Edits to a minibinder against a Lachnospiraceae response regulator

The target, a response regulator transcription factor from Lachnospiraceae (possibly one domain of it): MEFANNESAAFAEIMNVLQKYPDFCRYTLKGEVILSLPDLEIRPERRKICSNSHEITMTKKEFDIFYLLAVNKGRVLTYEQIYQSVWNGYATGGERTAVVYHIRNIRKKLSNIPTLSIQCVRELGYCMEVETEELQ

The starting 88-residue minibinder: GNEALALFEVKMDDVKDYLEYLVENGQISEDEAEDLLERAEKILFEEMKKVAKTAKDSEEFFDKFSDFFHDIFSGNGNESFLKFLRSN

In silico complex, binder last:
């Protein structure tokens, strides 16, 4: 069964992610969505990441991979899952190289944010770990 | 072997994404983007060949070729990358 509106599947995926981040639904005066993690904020509609008022600049692929890992923090995503989500297609070979290259570059850009790490998991894929947010 | 071409394709995909962004923003024309893409391709291909000849193994190749162009392209210097391509 196909939906008439492909955005319905994307919307459901986004809504599932929002359940992991209760503060994710913070909005600016313009209704902008903001994902808050320790030491940084992500503005996905602008494709911007800010840490302590400083923007972290990422390429298109770097942002998409970073955001995917962030919204799935604590969960291992395989090379294939990352590739299919970000490249919107079947793996044809070289997907591990593409994912590894972008993760390497993302890690360099996150080197000054010690509360976040992207861990390589046993030839399986990657997992973003975030130091524990204290419960209020 | 095929890893070298895969990494070359990955880096070209980033360049293409960036140039498409500049066209969408009206900062360059589609014709200029095509010219800059060709320049980037030549530069990256020559560097790929150079690193492939001097790297001792695939891990060293990956590290060295991944670093090429990355500081210019990925930092806050998208403008610096455009200047570099226009100059070369």
């Amino acid at each position: 069964m196909e939906f008439a509106n492909n955005e319905s599947a994307a919307f459901a995926e986004i809504m599932n992610v929002l359940q992991k981040y209760p503060d994710f639904c913070r909005y600016t005066l313009k209704g902008e969505v903001i994902l808050s993690l320790p030491d940084l904020e992500i503005r996905p509609e602008r494709r911007k990441i800010c840490s302590n008022s400083h923007e972290i600049t990422m390429t298109k692929k770097e942002f998409d991979i970073f955001y995917l890992l962030a919204v799935n923090k604590g969960r291992v995503l395989t090379y294939e899952q990352i590739y299919q989500s970000v490249w919107n297609g079947y793996a044809t070979g070289g997907e591990r190289t593409a994912v590894v290259y972008h993760i390497r570059n993302i890690r360099k850009k996150l080197s000054n944010i010690p509360t976040l790490s992207i861990q390589c998991v046993r030839e399986l894929g990657y997992c973003m770990e975030v130091e524990t947010e204290e419960l209020q | 072997g095929n890893e070298a071409l895969a990494l070359f394709e990955v880096k070209m995909d980033d360049v293409k994404d960036y140039l498409e962004y500049l066209v969408e923003n009206g900062q360059i024309s589609e014709d200029e983007a095509e010219d800059l893409l060709e320049r980037a391709e030549k530069i990256l291909f020559e560097e790929m060949k150079k690193v492939a000849k001097t790297a001792k193994d695939s891990e060293e190749f990956f590290d060295k070729f991944s670093d090429f162009f990355h500081d210019i392209f990925s930092g806050n210097g998208n403008e610096s990358f455009l200047k570099f391509l226009r100059s070369n």

All structures and outcomes here were computed, with every verdict on binding drawn from a predicted interface score rather than a measurement.

The site was mostly helical and rich in basic residues. On binder helix 1, Ala6, Leu7, Val10 and Lys11 covered the target's Thr97, Ala98, Tyr101 and His102, while Asp13 and Asp17 paired with its Lys61. On helix 3, Phe62 and Ser66 flanked the same Tyr101, Asp63 and Asp67 paired with target Arg104, and His70, Phe73 and Ser74 reached target Asn105, Thr59 and Lys109, respectively.

The first variant, K11I, Y21E and H70Y, was predicted to improve binding greatly and became the best design so far. Binder Tyr70 kept the histidine's contact with target Asn105 and extended to Lys108 and Lys109, whose long aliphatic stems suit an aromatic ring. Ile11 still lay against target Tyr101 but removed a positive charge near a basic surface. Glu21, like the tyrosine before it, made no lasting contact. Binder Asp14 and Ser74 also gained hydrogen bonds to target His102 and Glu62, respectively. No single edit could be credited.

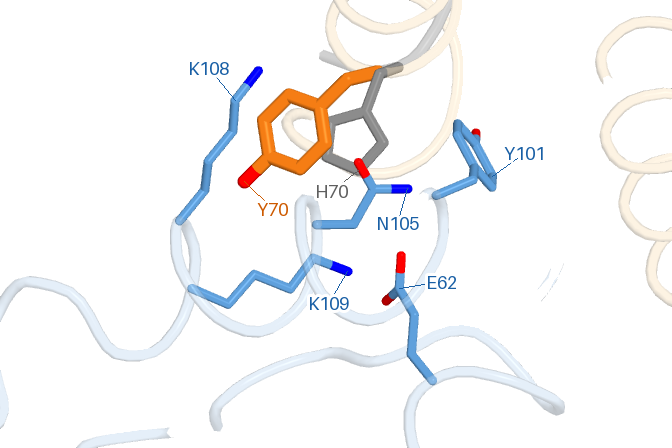
H70Y with target Glu62, Tyr101, Asn105, Lys108 and Lys109; close-ups show the old side chain gray, the new one orange and target residues blue. Each close-up shows one of several predicted models, with close polar atoms joined by dashes; some don't hold up in repeat predictions, and the text doesn't count them.

With I11M, D17W and D67L, predicted binding was reduced. Binder Trp17 still touched target Lys60 but could not form the salt bridge to Lys61, and Leu67 gave up those to Arg104 and Lys108. Met11 only grazed target Tyr101. Hydrophobic side chains were probably poor substitutes for acids facing these charges.

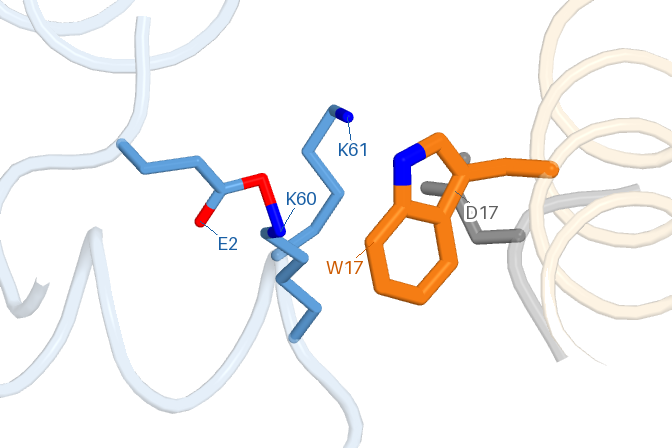
D17W with target Glu2, Lys60 and Lys61.

V10E with I11T left predicted binding essentially unchanged, and neither edit was kept. Binder Glu10 retained the valine's contacts with target Ala98 and Tyr101 and added hydrogen bonds to Trp87 and His102, while Thr11 stayed against Tyr101. However, binder Asp14 lost its bond to His102 and came near the like-charged target Glu62, and Asp13 lost its salt bridge. Gains and losses may have cancelled.

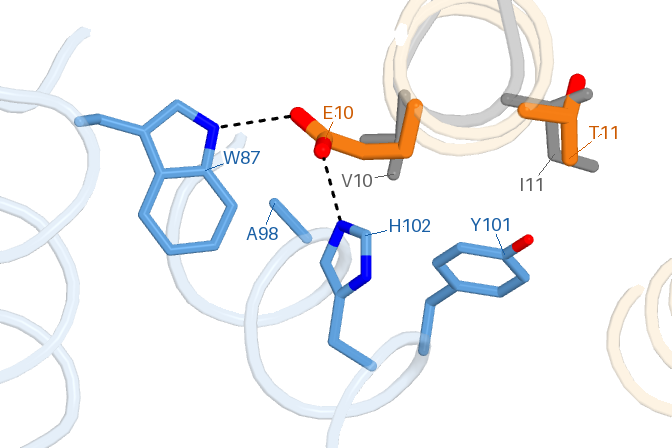
V10E and I11T with target Trp87, Ala98, Tyr101 and His102.

F69H with S74L was predicted to destabilize the complex. Binder Ser74 had hydrogen-bonded to target Glu62 and Lys109, whereas leucine, with no hydroxyl, merely brushed that polar patch. His69 was as marginal to target Tyr101 as the phenylalanine had been, so the contacts pointed more toward position 74.

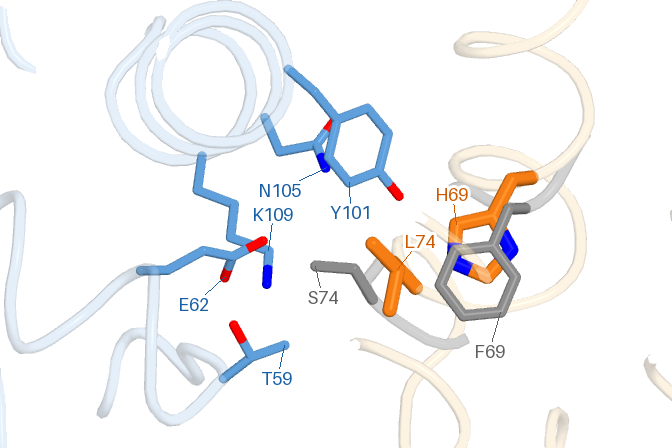
S74L and F69H with target Thr59, Glu62, Tyr101, Asn105 and Lys109.

A6I with F69G was expected to enhance affinity, and this variant became the best design so far, with the first three edits retained. Binder Ile6 kept the alanine's contact with target Thr97 and reached Gly94 in a loop. Position 69 hardly met target Tyr101 before or after, so any benefit from removing the ring was not evident in the contacts.

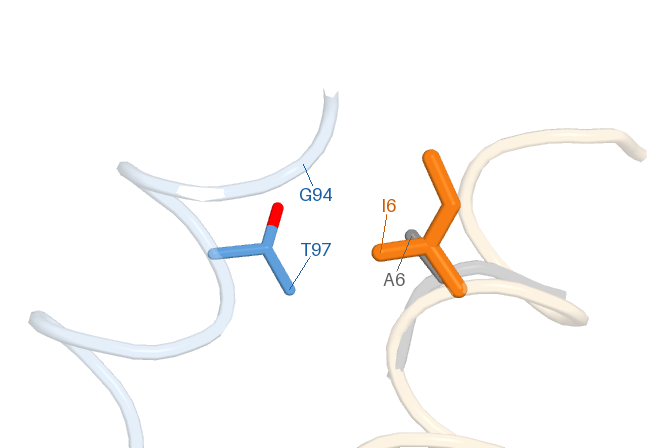
A6I with target Gly94 and Thr97.

D14H, S66Y and S74Q together were predicted to impair binding severely. Binder Tyr66 added contacts with target Asn105 and Lys108 to the serine's with Tyr101 and Arg104, but Asp67 lost its salt bridge to Arg104. His14 bonded to target Tyr101 in place of His102, and Gln74 lost the serine's hydrogen bonds. The ring's wider reach apparently could not make up for the disrupted polar pairings.

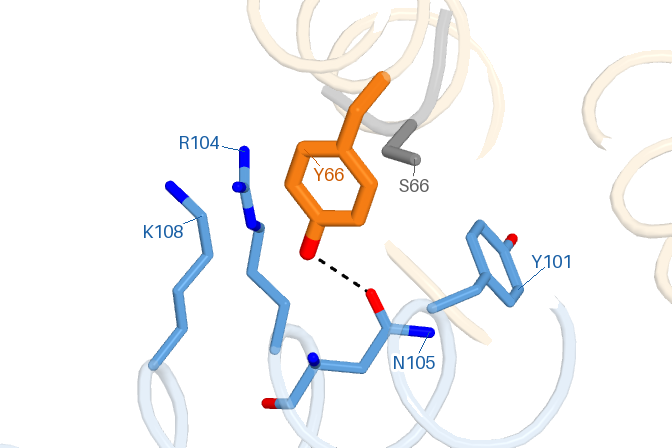
S66Y with target Tyr101, Arg104, Asn105 and Lys108.

S66Y paired with D67S was far inferior by the score. Binder Tyr66 now spread onto target Val100, and Phe62 lost its hold on both Val100 and Tyr101, suggesting that the tyrosine crowded out its neighbor. Ser67 offered one neutral hydrogen-bonding group to target Arg104 where aspartate had bridged both Arg104 and Lys108.

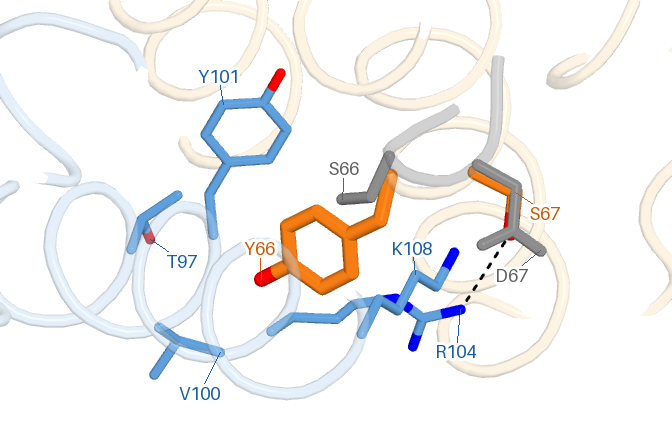
S66Y and D67S with target Thr97, Val100, Tyr101, Arg104 and Lys108.

The conservative pair D14E and D67N was expected to reduce affinity. Binder Glu14 kept the bond to target His102 and also reached Thr59 and Lys61, although Asp17 slipped off Lys60. Asn67 met target Arg104 and Lys108 through hydrogen bonds instead of salt bridges. Because asparagine has nearly the shape of aspartate, the charge itself seemed valuable, though the longer Glu14 may have contributed.

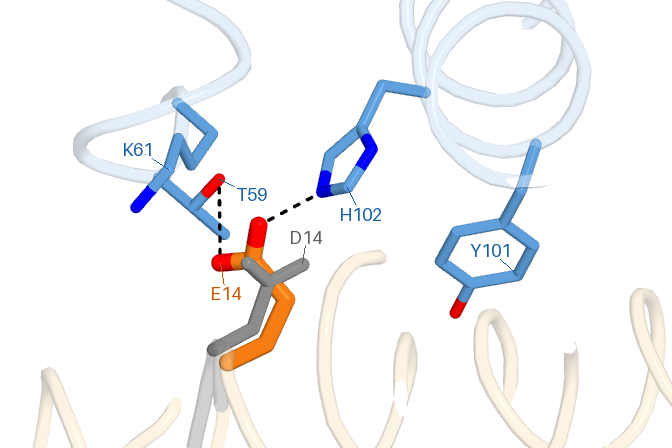
D14E with target Thr59, Lys61, Tyr101 and His102.

Predicted binding was about the same after I6L and D63Q, and the best design so far stood. Binder Leu6 touched target Gly94 but no longer Thr97. Gln63 lost the salt bridge to target Arg104 while preserving the hydrogen bond involving the backbone. That bridge appeared dispensable, perhaps because binder Asp67 still paired with the arginine.

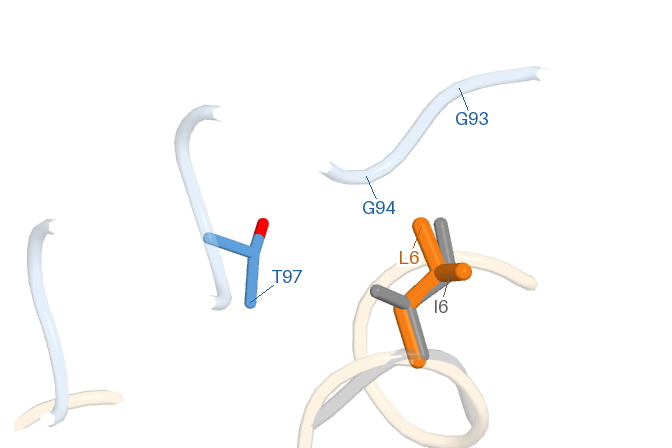
I6L with target Gly93, Gly94 and Thr97.

L7Q with F62I was predicted to impair binding. Binder Phe62 had rested on target Val100 and Tyr101, and the shorter, branched isoleucine held neither. Gln7 kept the leucine's contacts with target Thr97 and Tyr101 but put an amide in a largely nonpolar spot, and binder Ile6 left Gly94. Both edits plausibly weakened the hydrophobic cover around Tyr101.

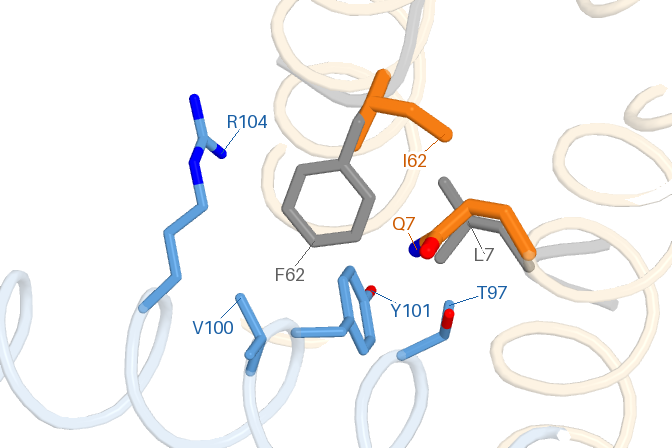
L7Q and F62I with target Thr97, Val100, Tyr101 and Arg104.

Combining F62I with G69R reduced predicted binding sharply. Binder Ile62 again lacked a stable partner, and Arg69 only skimmed target Tyr101. The binder shifted on the site, separating its Ile6, Asp14 and Asp17 from target Gly94, His102 and Lys60, respectively. A long cationic side chain near this basic face may have compounded the loss of the ring.

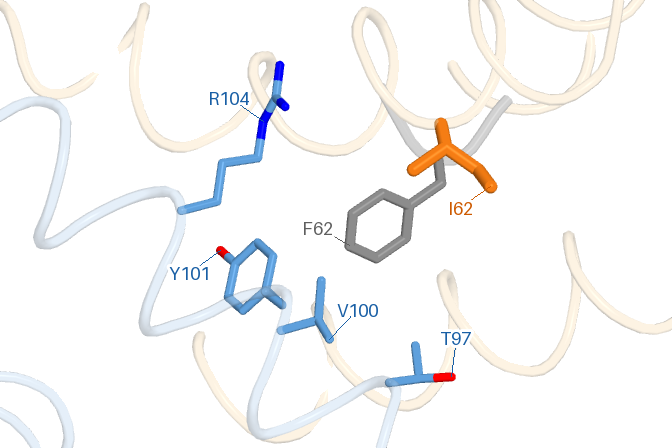
F62I with target Thr97, Val100, Tyr101 and Arg104.

F62I, S66N and S74A gave a variant that was inferior by the score. Binder Ile62 made only a glancing contact with target Arg104, while Asn66 kept the serine's partners, Tyr101 and Arg104. Ala74 retained the backbone hydrogen bond to target Lys109 but lost the hydroxyl's bonds to Glu62 and Lys109. A new bond from binder Glu3 to target Thr97 apparently did not compensate.

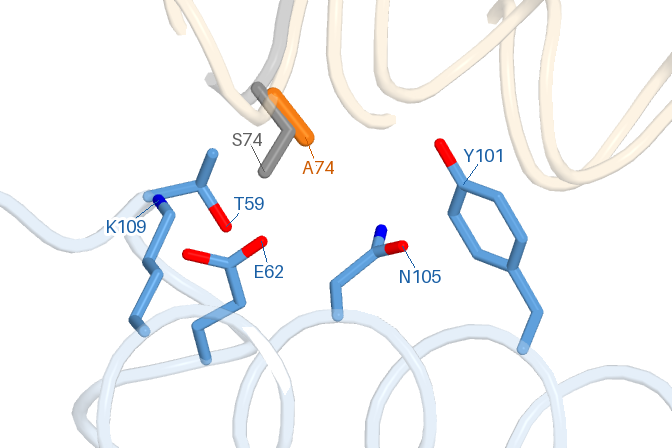
S74A with target Thr59, Glu62, Tyr101, Asn105 and Lys109.

L7A with F73Y was predicted to destabilize the complex substantially. Binder Ala7 was too short to reach target Tyr101 and scarcely met Thr97, and Ile6, Asp14 and Asp17 also lost packing along helix 1. Tyr73 sat on target Thr59 just as phenylalanine had. The missing leucine was the likelier cause, although a cost from the new hydroxyl could not be excluded.

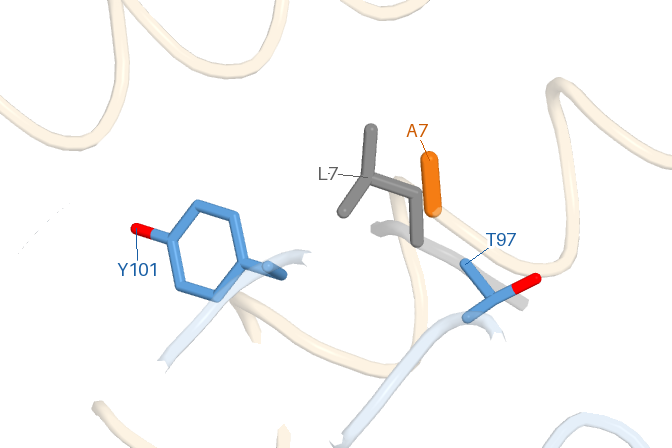
L7A with target Thr97 and Tyr101.

For F62M, Y70H and S74A, predicted binding was reduced. Binder Met62 did not replace the ring on target Val100 and Tyr101, and Ala74 had no persistent contact. His70 touched the same target residues as tyrosine, Asn105, Lys108 and Lys109, so this variant did not establish how much Tyr70 itself mattered.

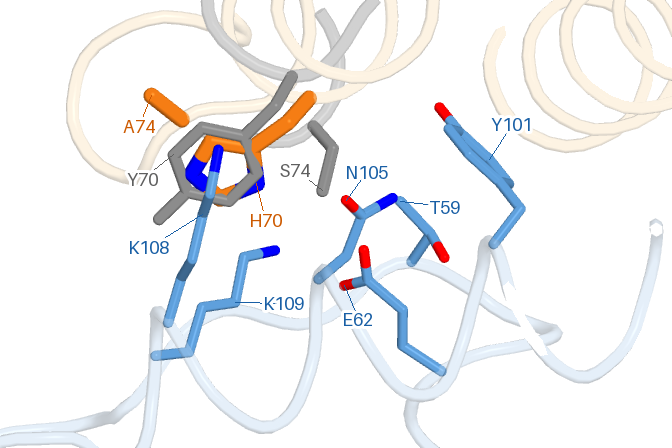
Y70H and S74A with target Thr59, Glu62, Tyr101, Asn105, Lys108 and Lys109.

I6A with G69A made no clear difference to predicted binding and was not adopted. Binder Ala6 lost target Gly94 and only grazed Thr97, while Ala69 remained at the fringe of Tyr101. Since restoring the original alanine at position 6 had no evident cost, the earlier gain from A6I and F69G may have come mostly from removing bulk at 69.

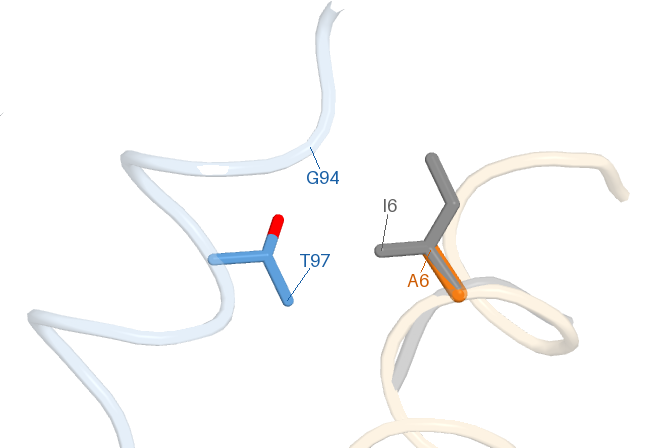
I6A with target Gly94 and Thr97.

L7Y with D17E was expected to reduce affinity markedly. Binder Glu17 kept the salt bridge to target Lys61 and added one to Lys60, which looked favorable in isolation. Tyr7 stayed on target Thr97 but lost Tyr101. The ring may have fitted poorly where leucine had sat, though the two edits were not tested separately.

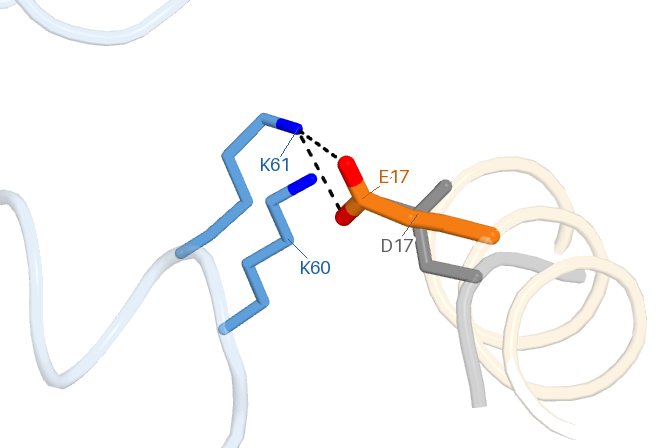
D17E with target Lys60 and Lys61.

The best design overall was the fifth variant, carrying A6I, K11I, Y21E, F69G and H70Y. Its modelled interface was confident, and its predicted binding was greatly improved over the start.

Final sequence: GNEALILFEVIMDDVKDYLEELVENGQISEDEAEDLLERAEKILFEEMKKVAKTAKDSEEFFDKFSDFGYDIFSGNGNESFLKFLRSN

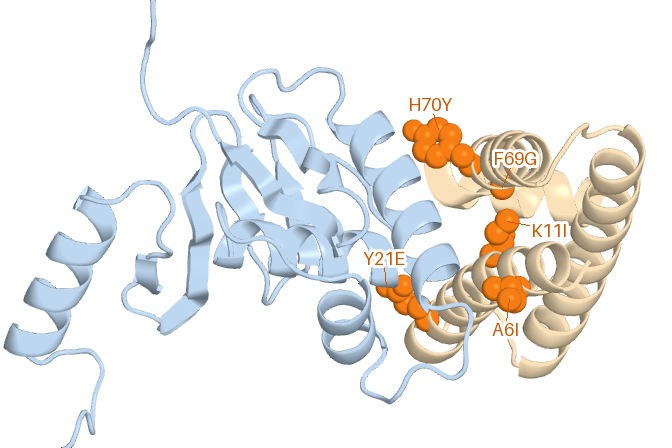
The final complex, with the target pale blue, the binder pale orange and side chains that differ from the start as orange spheres.

The predictions favored a binder that enclosed the target's Tyr101 from both helices and met the surrounding basic residues with acids. Because edits always came in groups, the preferences at single positions remain inferences. The nonpolar center was best served by binder Leu7 against target Thr97 and Tyr101 and by Phe62 against Val100 and Tyr101; every variant replacing either fared worse. Around them, the favored binder residues were Asp67 for target Arg104 and Lys108, Asp17 for Lys61, Asp14 for His102, and a small hydroxyl, Ser74, for Glu62 and Lys109. Ile11 and Tyr70 arrived with the large predicted gain and are reasonable to keep, while positions 6, 10, 11 and 63 tolerated some change.

The predictions argued against neutralizing position 67, placing a large ring at 66, or filling 69 with anything much bigger than alanine. Extra contacts were not enough when they came with the loss of packing on the target's Tyr101 or of the charge pairs beside it.